Biochemist: The target is the Rieske (2Fe-2S) protein from Candidatus Hydrogenedentes: MDFIRIAKTSEFEGVSMRSYRILGRHVGVFREPDGRFRAMEVGCRHQNADLTQARLRGDVATCPRHGWQYNMATGECLKGDGQRLRPYHCRVEGENILISALPVRSGETPETGPAKTPAE

The starting nanobody, numbered sequentially like the target: QVQLQESGGGLVQAGGSLRLSCAASGTTFSIFAMGWYRQAPGKERELVAGIIGRSDTEYADSVKSRFTISRDNAKNTVYLQMNSLKPEDTAVYYCAAQIYSEPNVEYWGQGTQVTVSS

Co-folded model of the target and the binder:
């Protein structure tokens, strides 16, 4: 599976979550408190609304279209069709954040980018 | 800039086949994703098939096993082979591409009409 250079780490100075598009899919890149990066679908599975633009209460995003709800930390569907937001593999190479071309395959553990050194 | 030129649309009887082509020019060495979308009257545009990176493909459920996306890297061209066509496949088909220097920008072709008669 190919990896796509989707973002730079500098885009996350002061921001912990950004959405990106791979064709019709919204993919979120998240900077964790420990400085690691992870990636996950952020398109609501009903009508593909960008959940990073939704109202957040803690980790819970509520889709503005039909109120479907997801835990943005875990991908769990809290209200909707029960289907989780799928993770992507995420790597950091120098300044570059790379994600897998497709979601993590069933049974695989998502890679996460390494924690940054302490300077920010 | 990327410029996309589509070809291969037309009228075909149900059960028939068409092959769409989309040639990319400009910054073609920097393309990381290409795909085909379609929009039928009264419906939202939907992704039909995509190829990401060298060979990773995805398909809409409604076209899986009937449509095949492929890429000719030497010609910077992506193809959509459409087999076992149904009237519900009738739509304008659009080619789209994304490039590494602007990953959140999508470039679009002008569209090509596919009409499947019963």
């Amino acid at each position: 599976m190919d990896f796509i250079r989707i973002a730079k780490t500098s885009e996350f100075e002061g921001v912990s979550m950004r959405s990106y598009r791979i064709l019709g899919r919204h993919v979120g890149v998240f900077r964790e408190p420990d400085g690691r990066f992870r990636a996950m679908e952020v398109g609501c599975r009903h009508q593909n609304a960008d959940l990073t633009q939704a109202r957040l209460r803690g980790d819970v995003a509520t889709c503005p279209r039909h109120g479907w709800q997801y835990n943005m930390a875990t991908g769990e569907c809290l209200k909707g069709d029960g289907q989780r937001l799928r993770p992507y593999h995420c790597r950091v190479e120098g300044e570059n954040i790379l994600i897998s071309a497709l979601p993590v395959r069933s049974g695989e553990t998502p890679e996460t980018g390494p924690a940054k050194t302490p300077a920010e | 800039q990327v410029q996309l030129q589509e070809s291969g649309g037309g009228l075909v009887q149900a059960g028939g086949s068409l092959r769409l082509s989309c040639a990319a020019s400009g910054t073609t060495f920097s393309i990381f994703a290409m795909g085909w979308y379609r929009q039928a009257p009264g419906k939202e545009r939907e992704l039909v098939a995509g190829i990401i990176g060298r060979s990773d493909t995805e398909y809409a459920d409604s076209v899986k096993s009937r449509f095949t996306i492929s890429r000719d890297n030497a010609k910077n061209t992506v193809y959509l082979q459409m087999n076992s066509l149904k009237p519900e496949d009738t739509a304008v088909y659009y080619c789209a591409a994304q490039i590494y220097s602007e990953p959140n920008v999508e470039y679009w072709g002008q569209g090509t009409q596919v009409t499947v008669s019963s």

Structural biologist: All structures here are modeled, so every effect on binding is predicted rather than measured.

Biochemist: Describe the change in predicted affinity from Q98D, in CDR3.

Structural biologist: Predicted affinity falls sharply. Gln98 hydrogen-bonds to the target backbone at Arg21 and Leu23. The shorter, charged aspartate keeps only the Leu23 bond, and probably cannot bridge both sites.

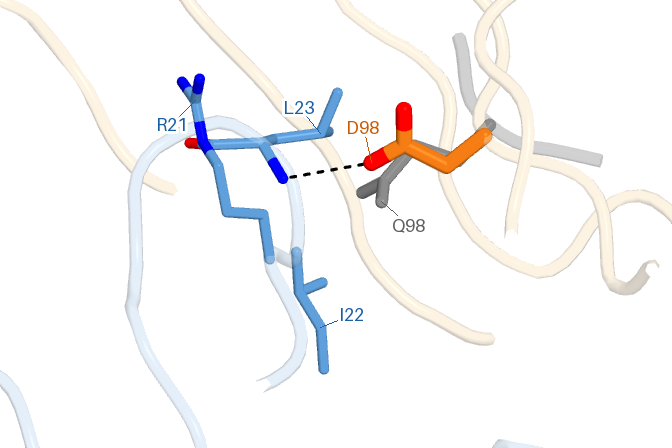
Q98D beside target Arg21, Ile22 and Leu23, with the old side chain gray, the new one orange and target residues blue. Only one of the repeated predictions is pictured each time, with dashes for its possible hydrogen bonds; the description keeps to bonds found in a majority of the models.

Biochemist: What's G35E, in CDR1, likely to do to binding?

Structural biologist: Likely diminish it greatly. Gly35 only grazes target Leu23. With glutamate there is no reliable pose, so poor room for a charged side chain is only a guess.

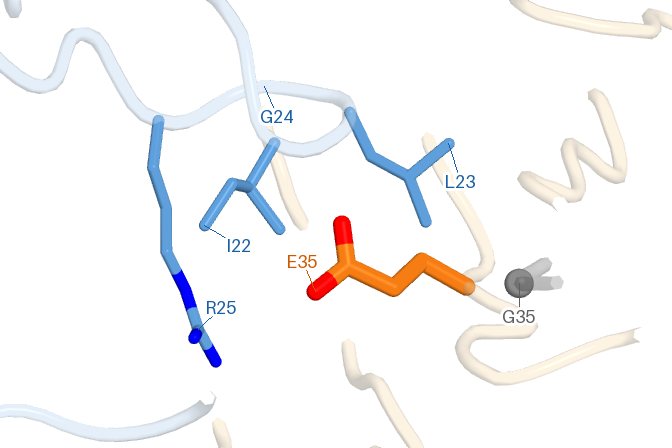
G35E with target Ile22 through Arg25.

Biochemist: Does D56S, in CDR2, cost us any binding?

Structural biologist: No, it gains predicted binding. Asp56 touches target Met1, Ala101 and Leu102 and bonds to the backbone of Asp2, but puts two negative charges together. Serine gives up Met1 and Ala101, yet hydrogen-bonds to Asp2 through both side chain and backbone, and binder Ser55 adds another bond. Trading repulsion for hydrogen bonds probably explains the gain. This becomes the template.

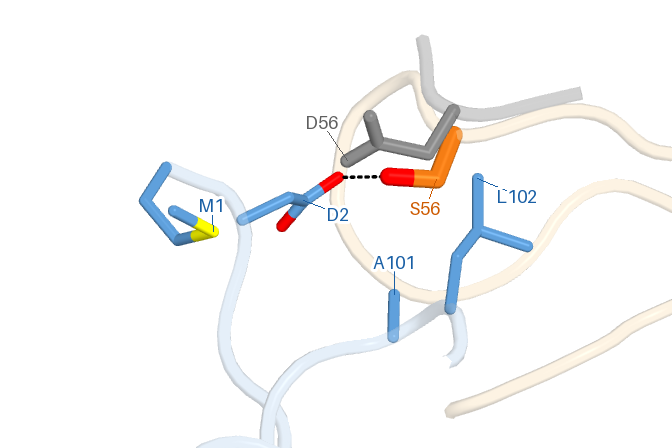
D56S with target Met1, Asp2, Ala101 and Leu102.

Biochemist: What happens if we go with R54K, also in CDR2?

Structural biologist: Predicted binding is roughly unchanged. Either residue bonds to target Asp2 through its backbone, which may be why the side chain matters little. The template keeps arginine.

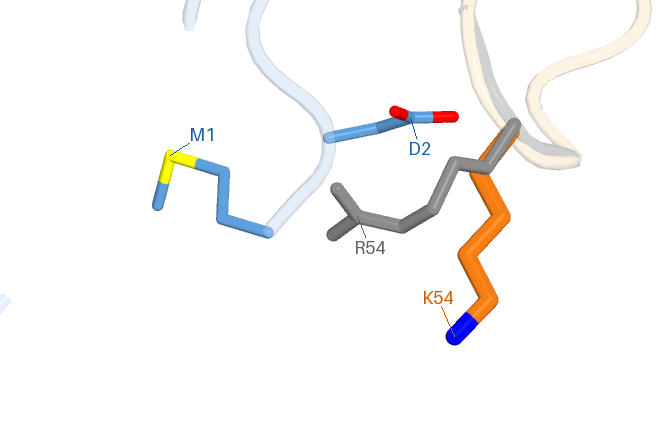
R54K with target Met1 and Asp2.

Biochemist: With E106D, in CDR3, would you call the binder stronger or weaker?

Structural biologist: Neither; it is predicted to be comparable. Aspartate preserves glutamate's salt bridge to target Arg21, so either length seems to serve. Glu106 stays.

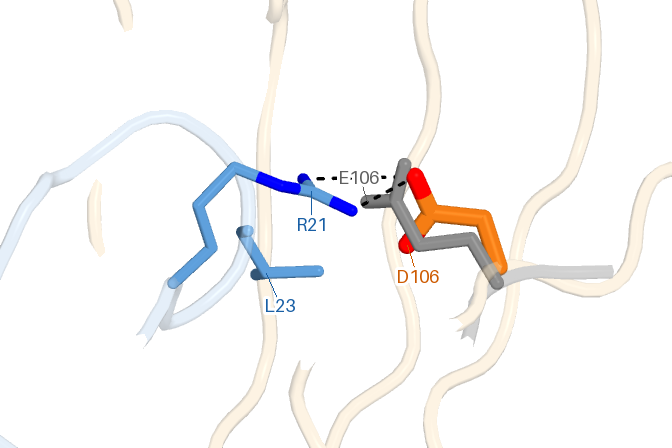
E106D with target Arg21 and Leu23.

Biochemist: Determine whether binding rises after F32Y, in CDR1.

Structural biologist: Yes, predicted binding rises. Phe32 rests against target Ile4. Tyrosine keeps that contact, adds Ile6 and hydrogen-bonds to the backbone of Arg21, although binder Gln98 loses its own bond there. The hydroxyl plausibly anchors a ring already suited to this hydrophobic patch. The template now carries D56S and F32Y.

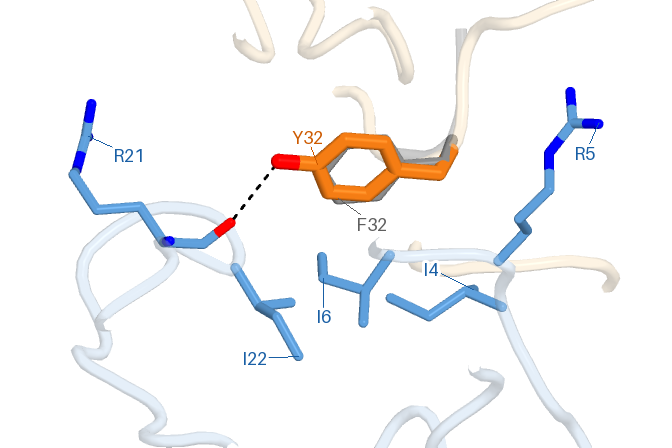
F32Y with target Ile4, Ile6 and Arg21.

Biochemist: How does predicted affinity change with E58F, in CDR2?

Structural biologist: It falls steeply. Glu58 lies against target Leu23 and forms a salt bridge with Arg25. Phenylalanine keeps only the Leu23 contact, and binder Tyr32 loses its hold on target Ile6 and Arg21. A ring seems a poor substitute for the charge pair.

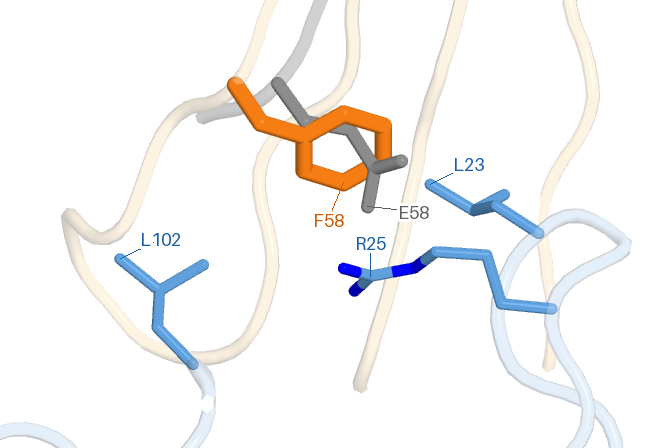
E58F with target Leu23, Arg25 and Leu102.

Biochemist: What is S30D, in CDR1, likely to do?

Structural biologist: Likely nothing. Ser30 brushes target Arg5, and aspartate makes a salt bridge with it. Water may compete too well for that pair to pay off. We keep serine.

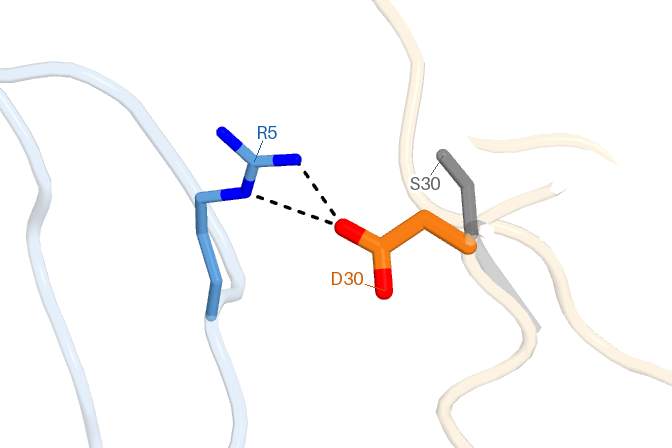
S30D with target Arg5.

Biochemist: Does Q98W cost us anything?

Structural biologist: Yes, a great deal of predicted binding. In the template, Gln98 nestles against target Ile22 and Leu23 and bonds to the Leu23 backbone. Tryptophan loses the bond and scarcely meets Ile22. Taken with the aspartate result, this suggests a site fitted to a slim, neutral amide.

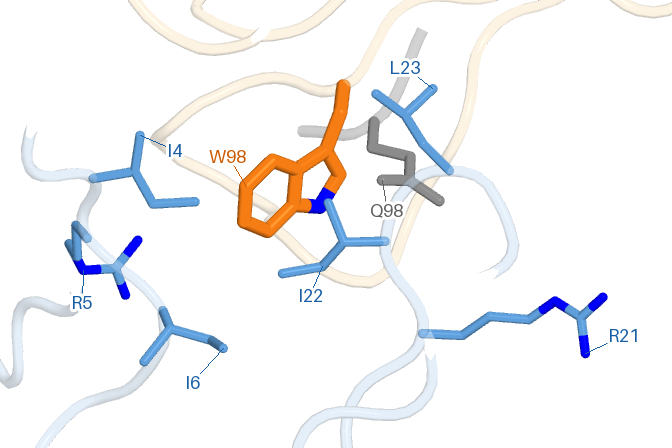
Q98W with target Ile4 through Ile6 and Arg21 through Leu23.

Biochemist: What happens with R54K on the current template?

Structural biologist: Nothing really; predicted binding is again about level. The backbone bond to target Asp2 persists, and arginine stays.

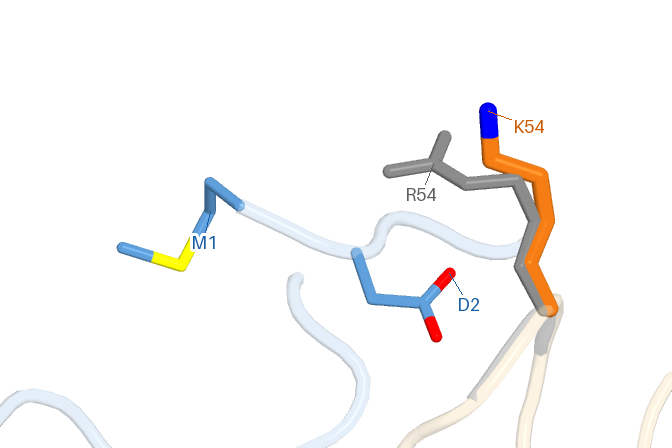
R54K with target Met1 and Asp2.

Biochemist: Would Y100L, in CDR3, make a stronger or weaker binder?

Structural biologist: Weaker, by prediction. Tyr100 lies along the target strand from Arg5 to Lys8, whereas leucine only skims Ile4 and Arg5. The broad ring probably covers a surface that leucine cannot span.

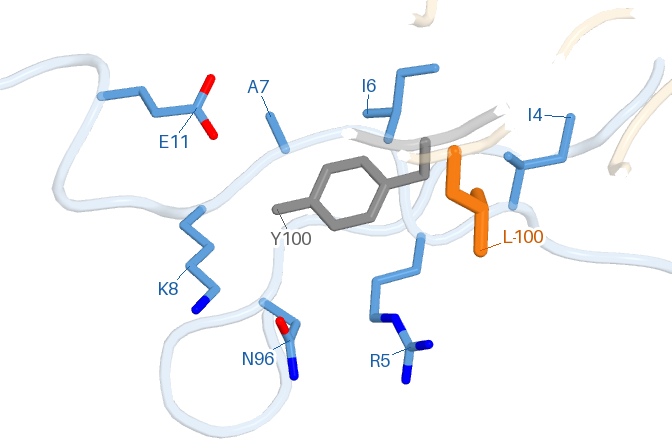
Y100L with target Ile4 through Lys8.

Biochemist: Does binding rise after S55R, in CDR2?

Structural biologist: No, it stays flat in the prediction. Both residues bond to target Asp2 through the backbone, and arginine gains no salt bridge despite the nearby acid. Ser55 remains.

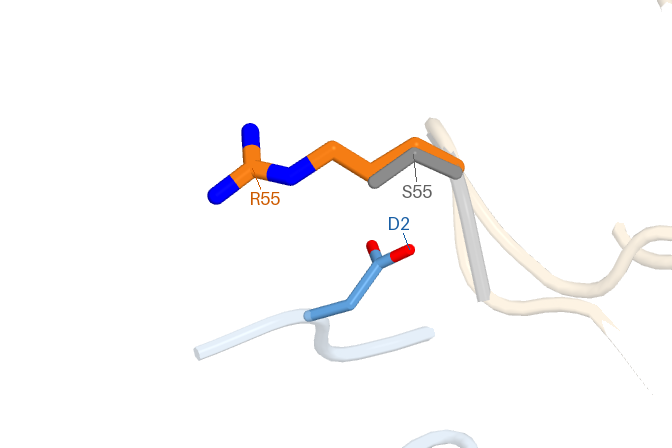
S55R with target Asp2.

Biochemist: Describe the predicted effect of E58D.

Structural biologist: Predicted affinity falls, though less than with phenylalanine. Aspartate retains the salt bridge to target Arg25 but loses contact with Leu23. Glutamate's extra methylene apparently lets it serve both.

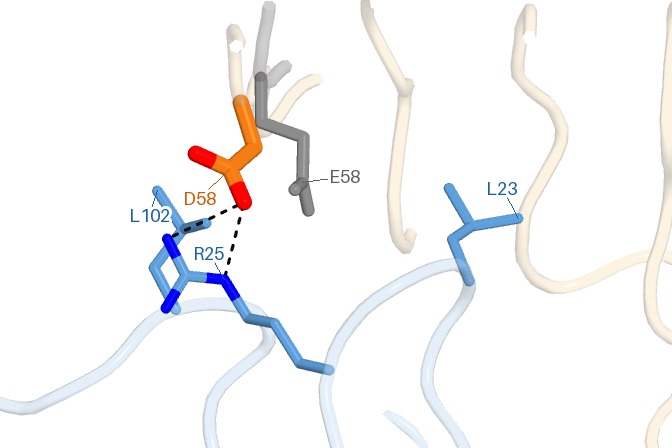
E58D with target Leu23, Arg25 and Leu102.

Biochemist: What's G53D, in CDR2, likely to do?

Structural biologist: Likely diminish binding substantially. Gly53 lightly touches target Asp2 and Ile4. Aspartate presses a like charge against Asp2, while binder Arg54 loses its backbone bond there and binder Ile52 leaves target Ile4. Repulsion and crowding may both contribute.

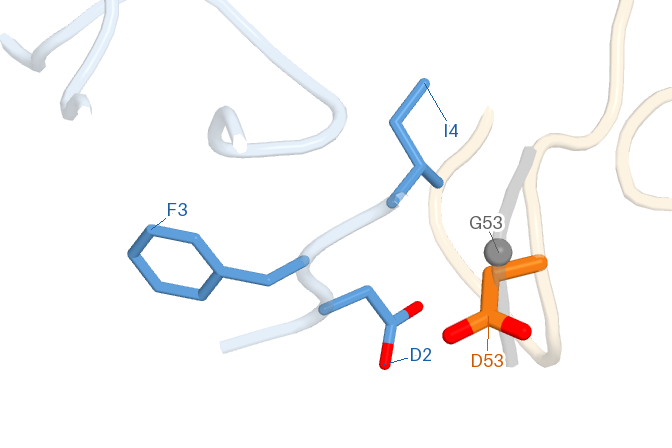
G53D with target Asp2, Phe3 and Ile4.

Biochemist: Does G35H cost us binding?

Structural biologist: Yes, the predicted loss is large. Histidine makes fuller contact with target Leu23 than glycine does, but binder Ala33 and Glu58 lose theirs. Since glutamate also fares badly here, Leu23 may need the space that glycine leaves.

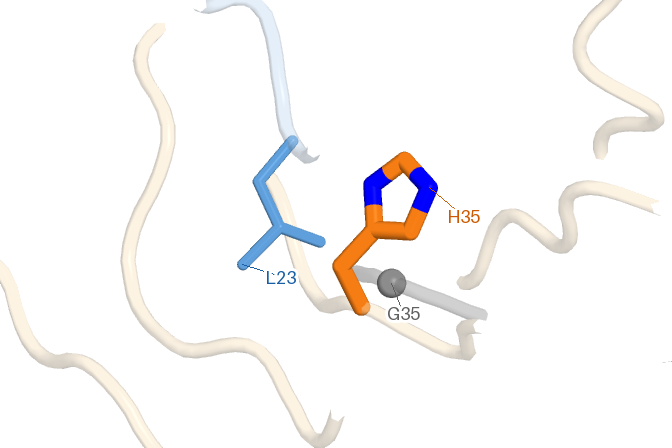
G35H with target Leu23.

Biochemist: What happens if we go with E102D, in CDR3?

Structural biologist: Predicted binding gets weaker. Glu102 sits near the like charge of target Glu11, and aspartate has no stable target contact. Easing that repulsion might be expected to help, so the local contacts don't explain the result. Elsewhere, binder Glu58 and Gln98 both lose packing against target Leu23.

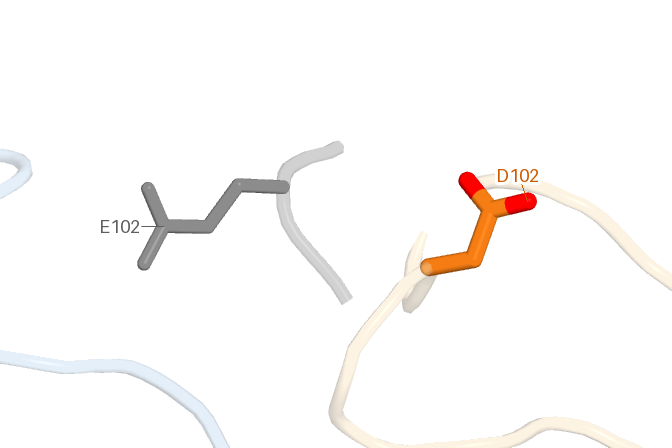
E102D, with the old binder laid onto the new pose and no target residue close enough to draw.

Biochemist: Which design is best overall?

Structural biologist: The template with D56S and F32Y, which has a confidently modeled interface and is predicted to bind far better than the start: QVQLQESGGGLVQAGGSLRLSCAASGTTFSIYAMGWYRQAPGKERELVAGIIGRSSTEYADSVKSRFTISRDNAKNTVYLQMNSLKPEDTAVYYCAAQIYSEPNVEYWGQGTQVTVSS

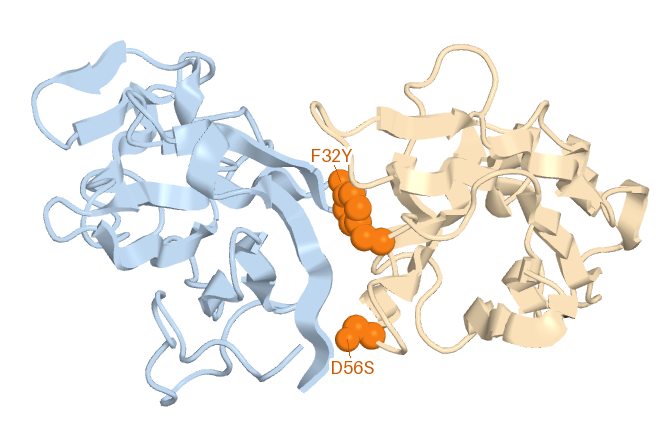
The final complex, target pale blue and binder pale orange, with the side chains that differ from the start as orange spheres.

Biochemist: So what does this target want from a binder?

Structural biologist: The predictions favor close cover of its hydrophobic Ile4, Ile6, Ile22 and Leu23, combined with hydrogen bonds to its backbone. On the binder, that means tyrosine at 32 for packing and bonding, glutamine at 98, and a broad ring such as tyrosine at 100. Binder Ala33, Leu47 and Ile52 also surround target Leu23, though no trial varies them.

Near target Asp2, the predictions favor a small, neutral hydrogen-bonding residue at binder position 56, while 54 and 55 work through their backbones and tolerate the mutations tried. Target Arg25 is best met by glutamate at 58, and Arg21 by either acid at 106. Glutamate is also preferred to aspartate at 102, for unclear reasons.

The changes to avoid are acids at 53 or 56, large side chains in place of Gly35, and shortening or enlarging Gln98 or Glu58. An added contact, like the salt bridge from position 30, does not by itself promise better predicted binding.